# Tuning an antibody against an Enterobacter phosphatase

The target is a protein tyrosine phosphatase from Enterobacter. Its site consists of several loops and neighbouring stretches of helix, and the binder is an antibody Fv made of VH and VL chains.

Target sequence: MFRRILVICTGNICRSPAGERLLRRALPGVVVDSAGTLGITGYPADRMMQAVCEAGGISLDGHLSRPVTPSLMRVYDLLLAMEQSHISHLTALAPEARGKILLFSHWSENVSHKNINDPYGQNRQAFEQVFFQLEQAARAWAQHLRG

Starting design: VH: QVQLQQSGADLVRPGASVKLSCTASGFTLTDYYMHWVKQRPEQGLEWIGRIDPGDGETKYAPKFQDKATLTADTSSNTAYLQLSSLTSEDTAVYYCGRRASYISWGQGTTLTVSS VL: DIVMTQSQKLMSTSVGDRVSITCKASQIIWAFLAWYQQKPGQSPKPLIYLALRRVTGVPDRFTGSGSGTDFTLTINNVQSDDLADYFCLQDKNEPLTFGAGTKLELK

Nothing here is measured in a lab: every structure and outcome is a computed prediction. Numbering is sequential along each chain, not by an antibody scheme. Binder residues carry VH or VL, and unprefixed residues belong to the target. Each variant is built on the running best and compared with it.

## The VH loops and the stretch from D118 to Q129

The first variant carries VH D31N, and predicted binding improves. The aspartate hydrogen-bonds to target Q125. The asparagine instead bonds to Q129, rests against A126 and makes a backbone-to-backbone hydrogen bond with N123. An amide can both donate and accept hydrogen bonds, which may suit this amide-rich patch better than a carboxylate does. The mutation is kept.

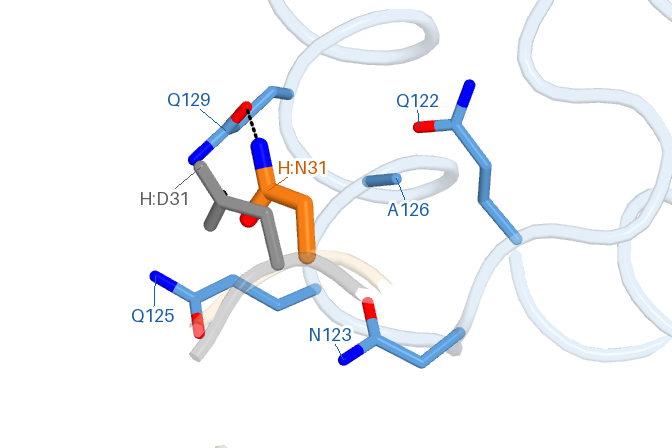
VH D31N beside Q122, N123, Q125, A126 and Q129, with the old side chain gray, the new one orange and target residues blue. Throughout, dashed lines are the polar contacts of just the one model drawn; the text counts only contacts that most of the models share.

Against the running best, VH S101K likely wins on predicted binding. Serine offers only a main-chain hydrogen bond with target Y120. Lysine keeps it and also lies against D118 and Y120. Its longer side chain plausibly covers surface that serine cannot reach, and it is carried forward.

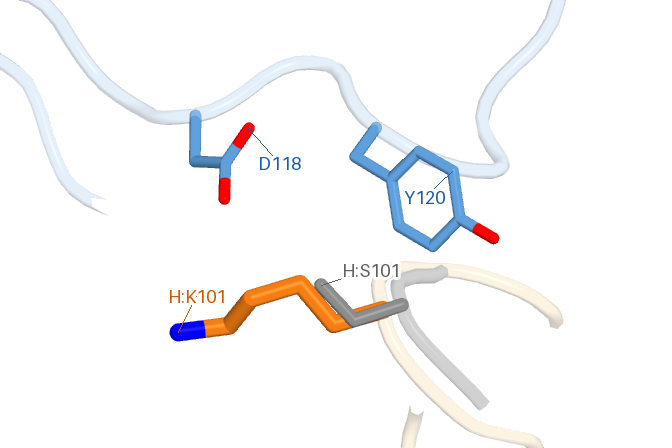
VH S101K with target D118 and Y120.

With VH T30D + VH G54N + VL W30G, the binder is expected to bind more readily. VH D30 retains threonine's backbone hydrogen bond to N123 and adds a bond to Q125. VH N54 leans on Q125, which glycine only grazes, and VH N31 also gains a bond to it. VL G30 gives up tryptophan's faint contact with Y43. Closer engagement of Q125 may explain the gain, but no single mutation can take the credit. All three are kept.

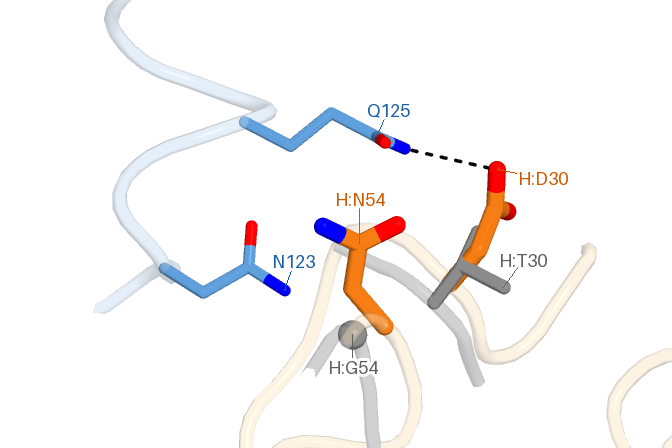
VH T30D + VH G54N with target N123 and Q125.

## The VL loops around L38 and I40

For VL R53V, predicted binding holds. In the starting design, the arginine hydrogen-bonds to T10 and forms a salt bridge with D118, but in the running best it merely rests on L38. Valine supplies the same contact, which may explain the tie. The running best keeps arginine.

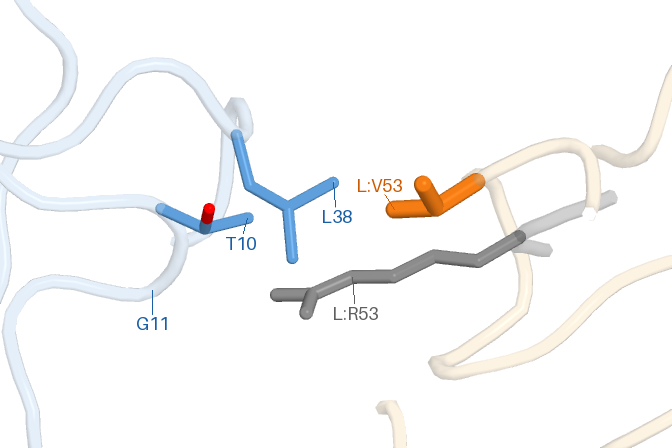
VL R53V with target T10, G11 and L38.

VH D52E + VL A31P + VL F32H + VL R53V is predicted to beat the running best. VL P31 settles against I40 and Y43, where alanine has no lasting contact. VL H32 presses on Y120 and hydrogen-bonds to it, whereas phenylalanine only brushes it. VL V53 touches T10 as well as L38, and VH E52 holds N123 as aspartate does.

Elsewhere, VH A100 meets Q122, VL L52 and VL S67 meet I40, and VH N54 leaves Q125. Proline's nonpolar ring and histidine's polar one look well matched to their partners, though neither is tested alone. All four mutations are carried forward.

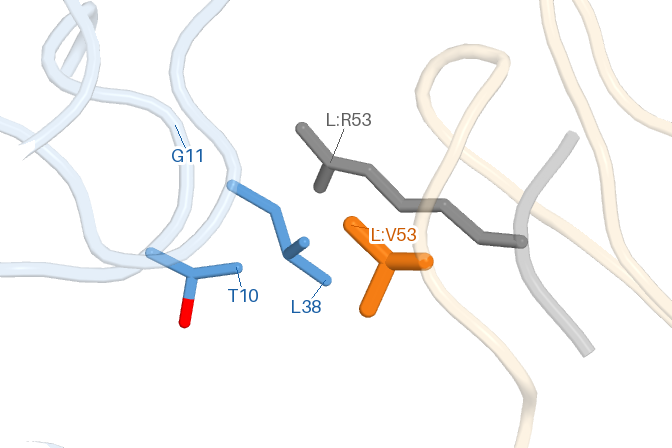
VL R53V, one mutation of this variant, with target T10, G11 and L38.

## Both chains along the loop from Y120 to N123

With VH A100G, the binder is expected to bind as before. Alanine sits against Q122, while glycine only skims Y120, G121 and Q122. The methyl group's contact therefore seems to matter little. The running best is unchanged.

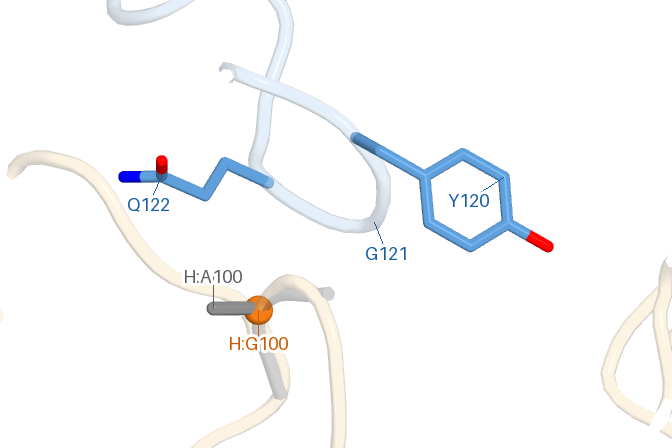
VH A100G with target Y120, G121 and Q122.

For the reversion VH E52D, computed binding stays about level. Both acids touch N123 and hydrogen-bond to it, so the difference in length appears unimportant. Glutamate stays.

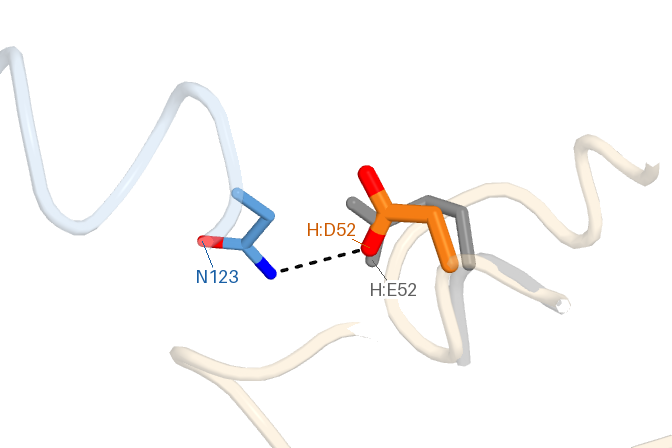
VH E52D with target N123.

Against the running best, VH N31D + VL A51V + VL D91H likely loses on predicted binding. VH D31 keeps most of asparagine's contacts but drops the bond to Q129. VL H91 still touches Y120 but lacks aspartate's hydrogen bond to it. VL V51 meets I40 more fully than alanine, while VL S67 loses it. Either missing hydrogen bond could matter, and the first variant also favors asparagine at VH 31. None of these mutations is kept.

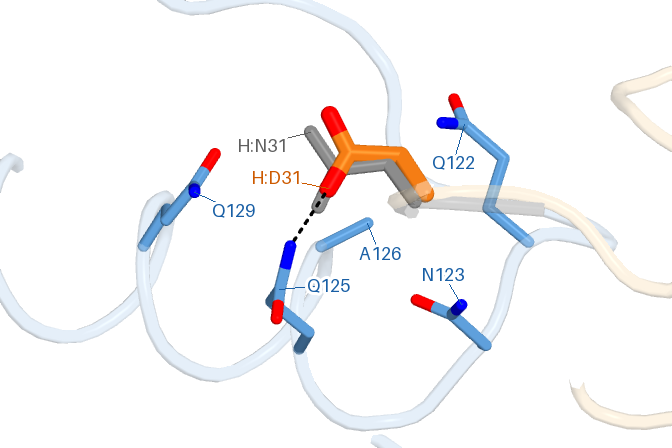
VH N31D with target Q122, N123, Q125, A126 and Q129.

## The VL surface facing Y120, I40 and R47

With VL L50F, the binder is predicted to bind less readily. Leucine lies against Y120, whereas phenylalanine contacts G11 and I13. The hydrogen bonds from VL K92 and VL N93 to R47 also disappear, suggesting that the larger ring shifts how VL sits. Leucine is retained.

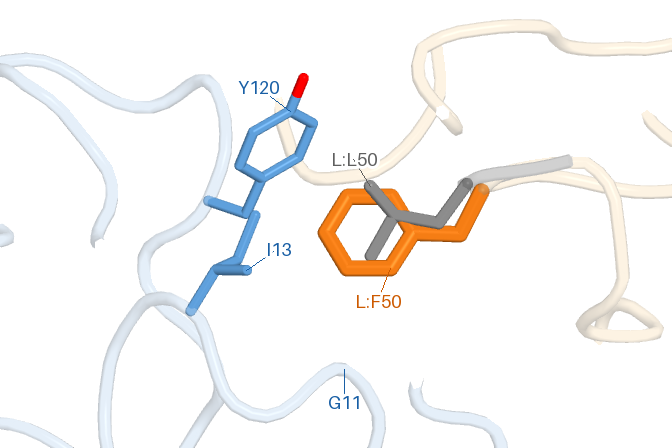
VL L50F with target G11, I13 and Y120.

For VL L50I + VL L52Q + VL N93F, modelled binding worsens. Isoleucine preserves the Y120 contact, but polar VL Q52 scarcely reaches L38 and I40, which leucine covers. VL F93 loses asparagine's bond to R47 and finds no stable partner. Contacts from VH K101 to the surface of Y120, VL V53 to T10 and VL S67 to I40 also lapse. Poorer nonpolar coverage and the lost bond are both plausible causes, and the variant is discarded.

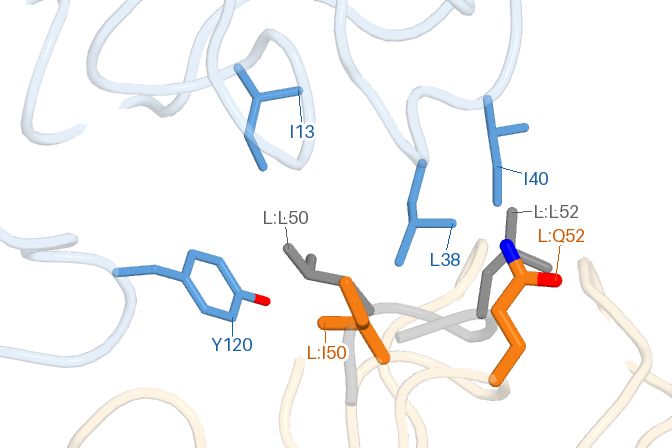
VL L50I + VL L52Q with target I13, L38, I40 and Y120.

## N123 and the other polar contacts

VH E52N + VH R99Q + VL N93D is predicted to lose to the running best. VH N52 keeps the bond to N123, and VH Q99 keeps the contact with G121. VL D93 turns a hydrogen bond with R47 into a salt bridge, but positive VL K92 now sits near that same arginine. VH D30 and VH N31 also lose their bonds to Q125. These costs may outweigh the salt bridge, though they cannot be traced to one mutation. The running best stands.

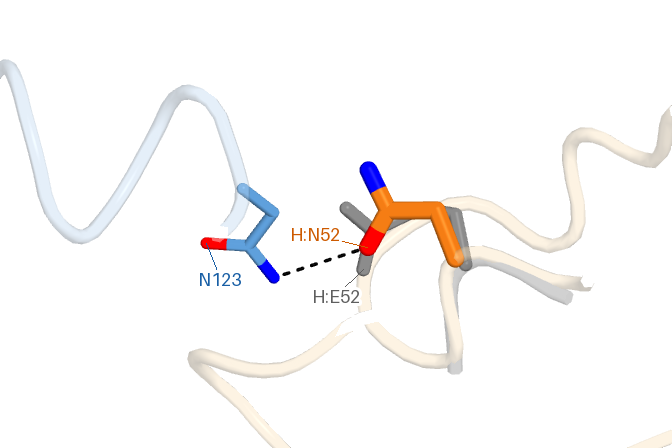
VH E52N with target N123.

Carrying VH E52Q, the binder is expected to bind much as before. Glutamine touches and hydrogen-bonds to N123 just as glutamate does, although VH D30 loses its backbone bond to Q125. A negative charge seems unnecessary at VH 52. The mutation is not adopted.

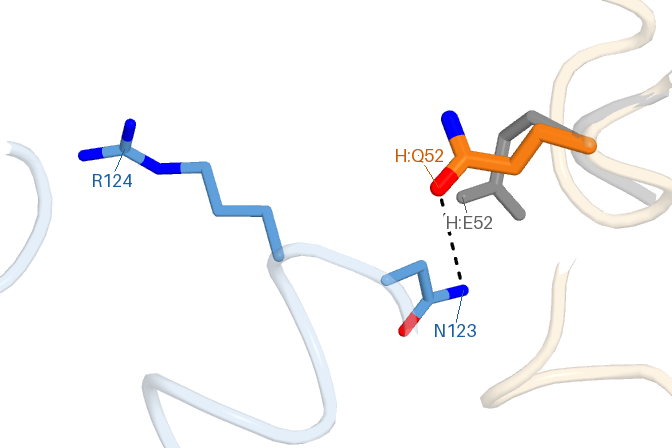
VH E52Q with target N123 and R124.

For VH E52D + VL G30D + VL D91H, predicted binding weakens. VH D52 still holds N123, and VL D30 contacts and bonds to Y43, which glycine hardly reaches. VL H91 again lacks the hydrogen bond to Y120. The VH D30 backbone bond to Q125 goes too, as do the contacts of VH A100 with Q122 and VL S67 with I40.

Since VH E52D ties on its own, suspicion falls on the VL mutations. VL D91H now appears in two losing variants, which implicates it without isolating it. The variant is set aside.

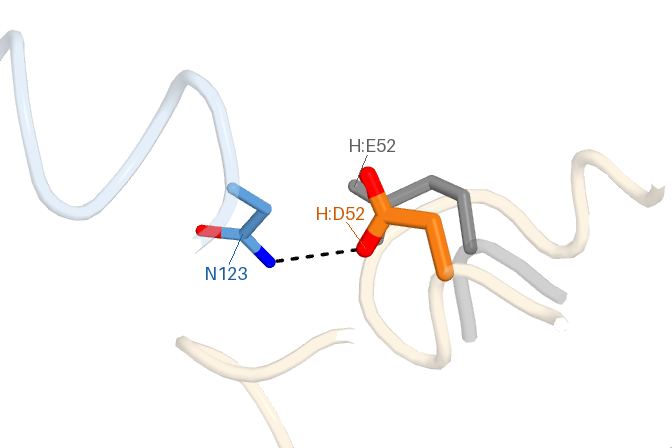
VH E52D, one mutation of this variant, with target N123.

## The surfaces of Q122 and L38

Against the running best, VH Y32Q likely loses on computed binding. Tyrosine lies against Q122, and glutamine replaces that contact with a hydrogen bond. Meanwhile, VH D30 loses its bonds to Q125 and VH N31 its backbone bond to Q122. The ring may help position the whole loop, so tyrosine stays.

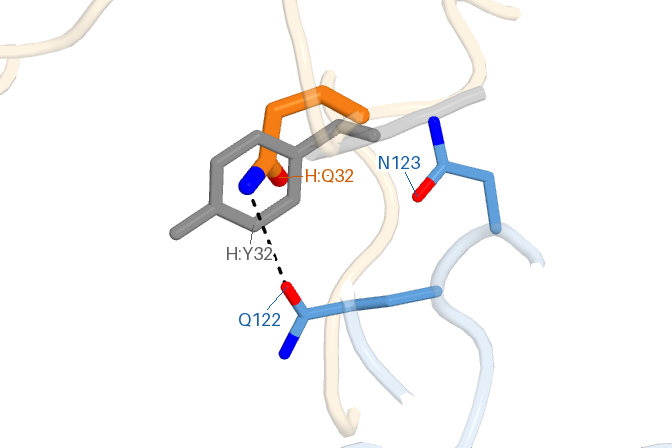
VH Y32Q with target Q122 and N123.

With VL V53L, the binder is expected to bind less readily. Leucine keeps valine's contact with L38 but not with T10. VL L52 and VL S67 come away from I40, and VL G68 loses its backbone bond to Y43. Size alone is an unlikely explanation, since arginine ties with valine in an earlier setting. Leucine's particular shape may fit poorly here, and valine is retained.

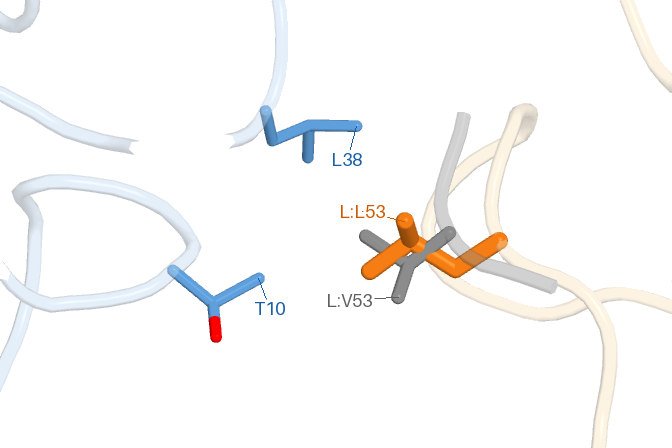
VL V53L with target T10 and L38.

## The whole interface

The overall best is the fifth variant, which is predicted to bind far better than the start and has a confidently modelled interface. It carries VH T30D + VH D31N + VH D52E + VH G54N + VH S101K and VL W30G + VL A31P + VL F32H + VL R53V.

Final design: VH: QVQLQQSGADLVRPGASVKLSCTASGFTLDNYYMHWVKQRPEQGLEWIGRIEPNDGETKYAPKFQDKATLTADTSSNTAYLQLSSLTSEDTAVYYCGRRAKYISWGQGTTLTVSS VL: DIVMTQSQKLMSTSVGDRVSITCKASQIIGPHLAWYQQKPGQSPKPLIYLALVRVTGVPDRFTGSGSGTDFTLTINNVQSDDLADYFCLQDKNEPLTFGAGTKLELK

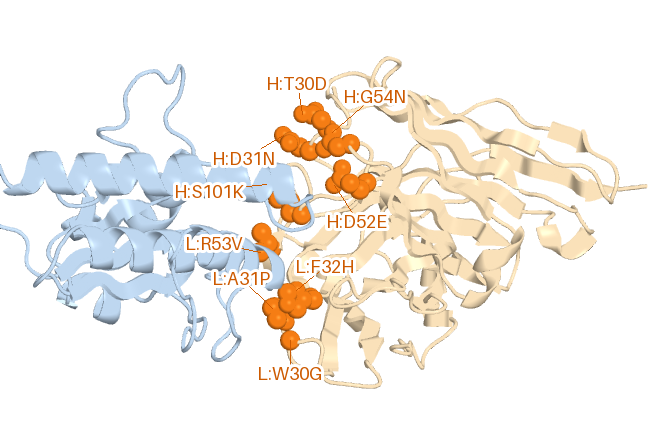
The final complex, with the target pale blue, the binder pale orange and side chains that differ from the start as orange spheres.

Along Q122 to Q129, the predictions favor a hydrogen-bonding VH loop, with asparagine at VH 31, tyrosine at VH 32 and, less certainly, aspartate at VH 30. Aspartate, glutamate and glutamine at VH 52 serve N123 about equally, and VH 100 accepts alanine or glycine.

Around Y120, they favor lysine at VH 101 and leucine at VL 50. Combined variants also support VL H32 and VL D91 as hydrogen-bond partners, nonpolar VL P31, VL L52 and VL V53 over L38, I40 and Y43, and VL N93 beside R47.

They disfavor phenylalanine at VL 50, leucine at VL 53, glutamine at VH 32 and probably histidine at VL 91. A new hydrogen bond or salt bridge is best treated with caution when it comes at the cost of the VH bonds to Q125.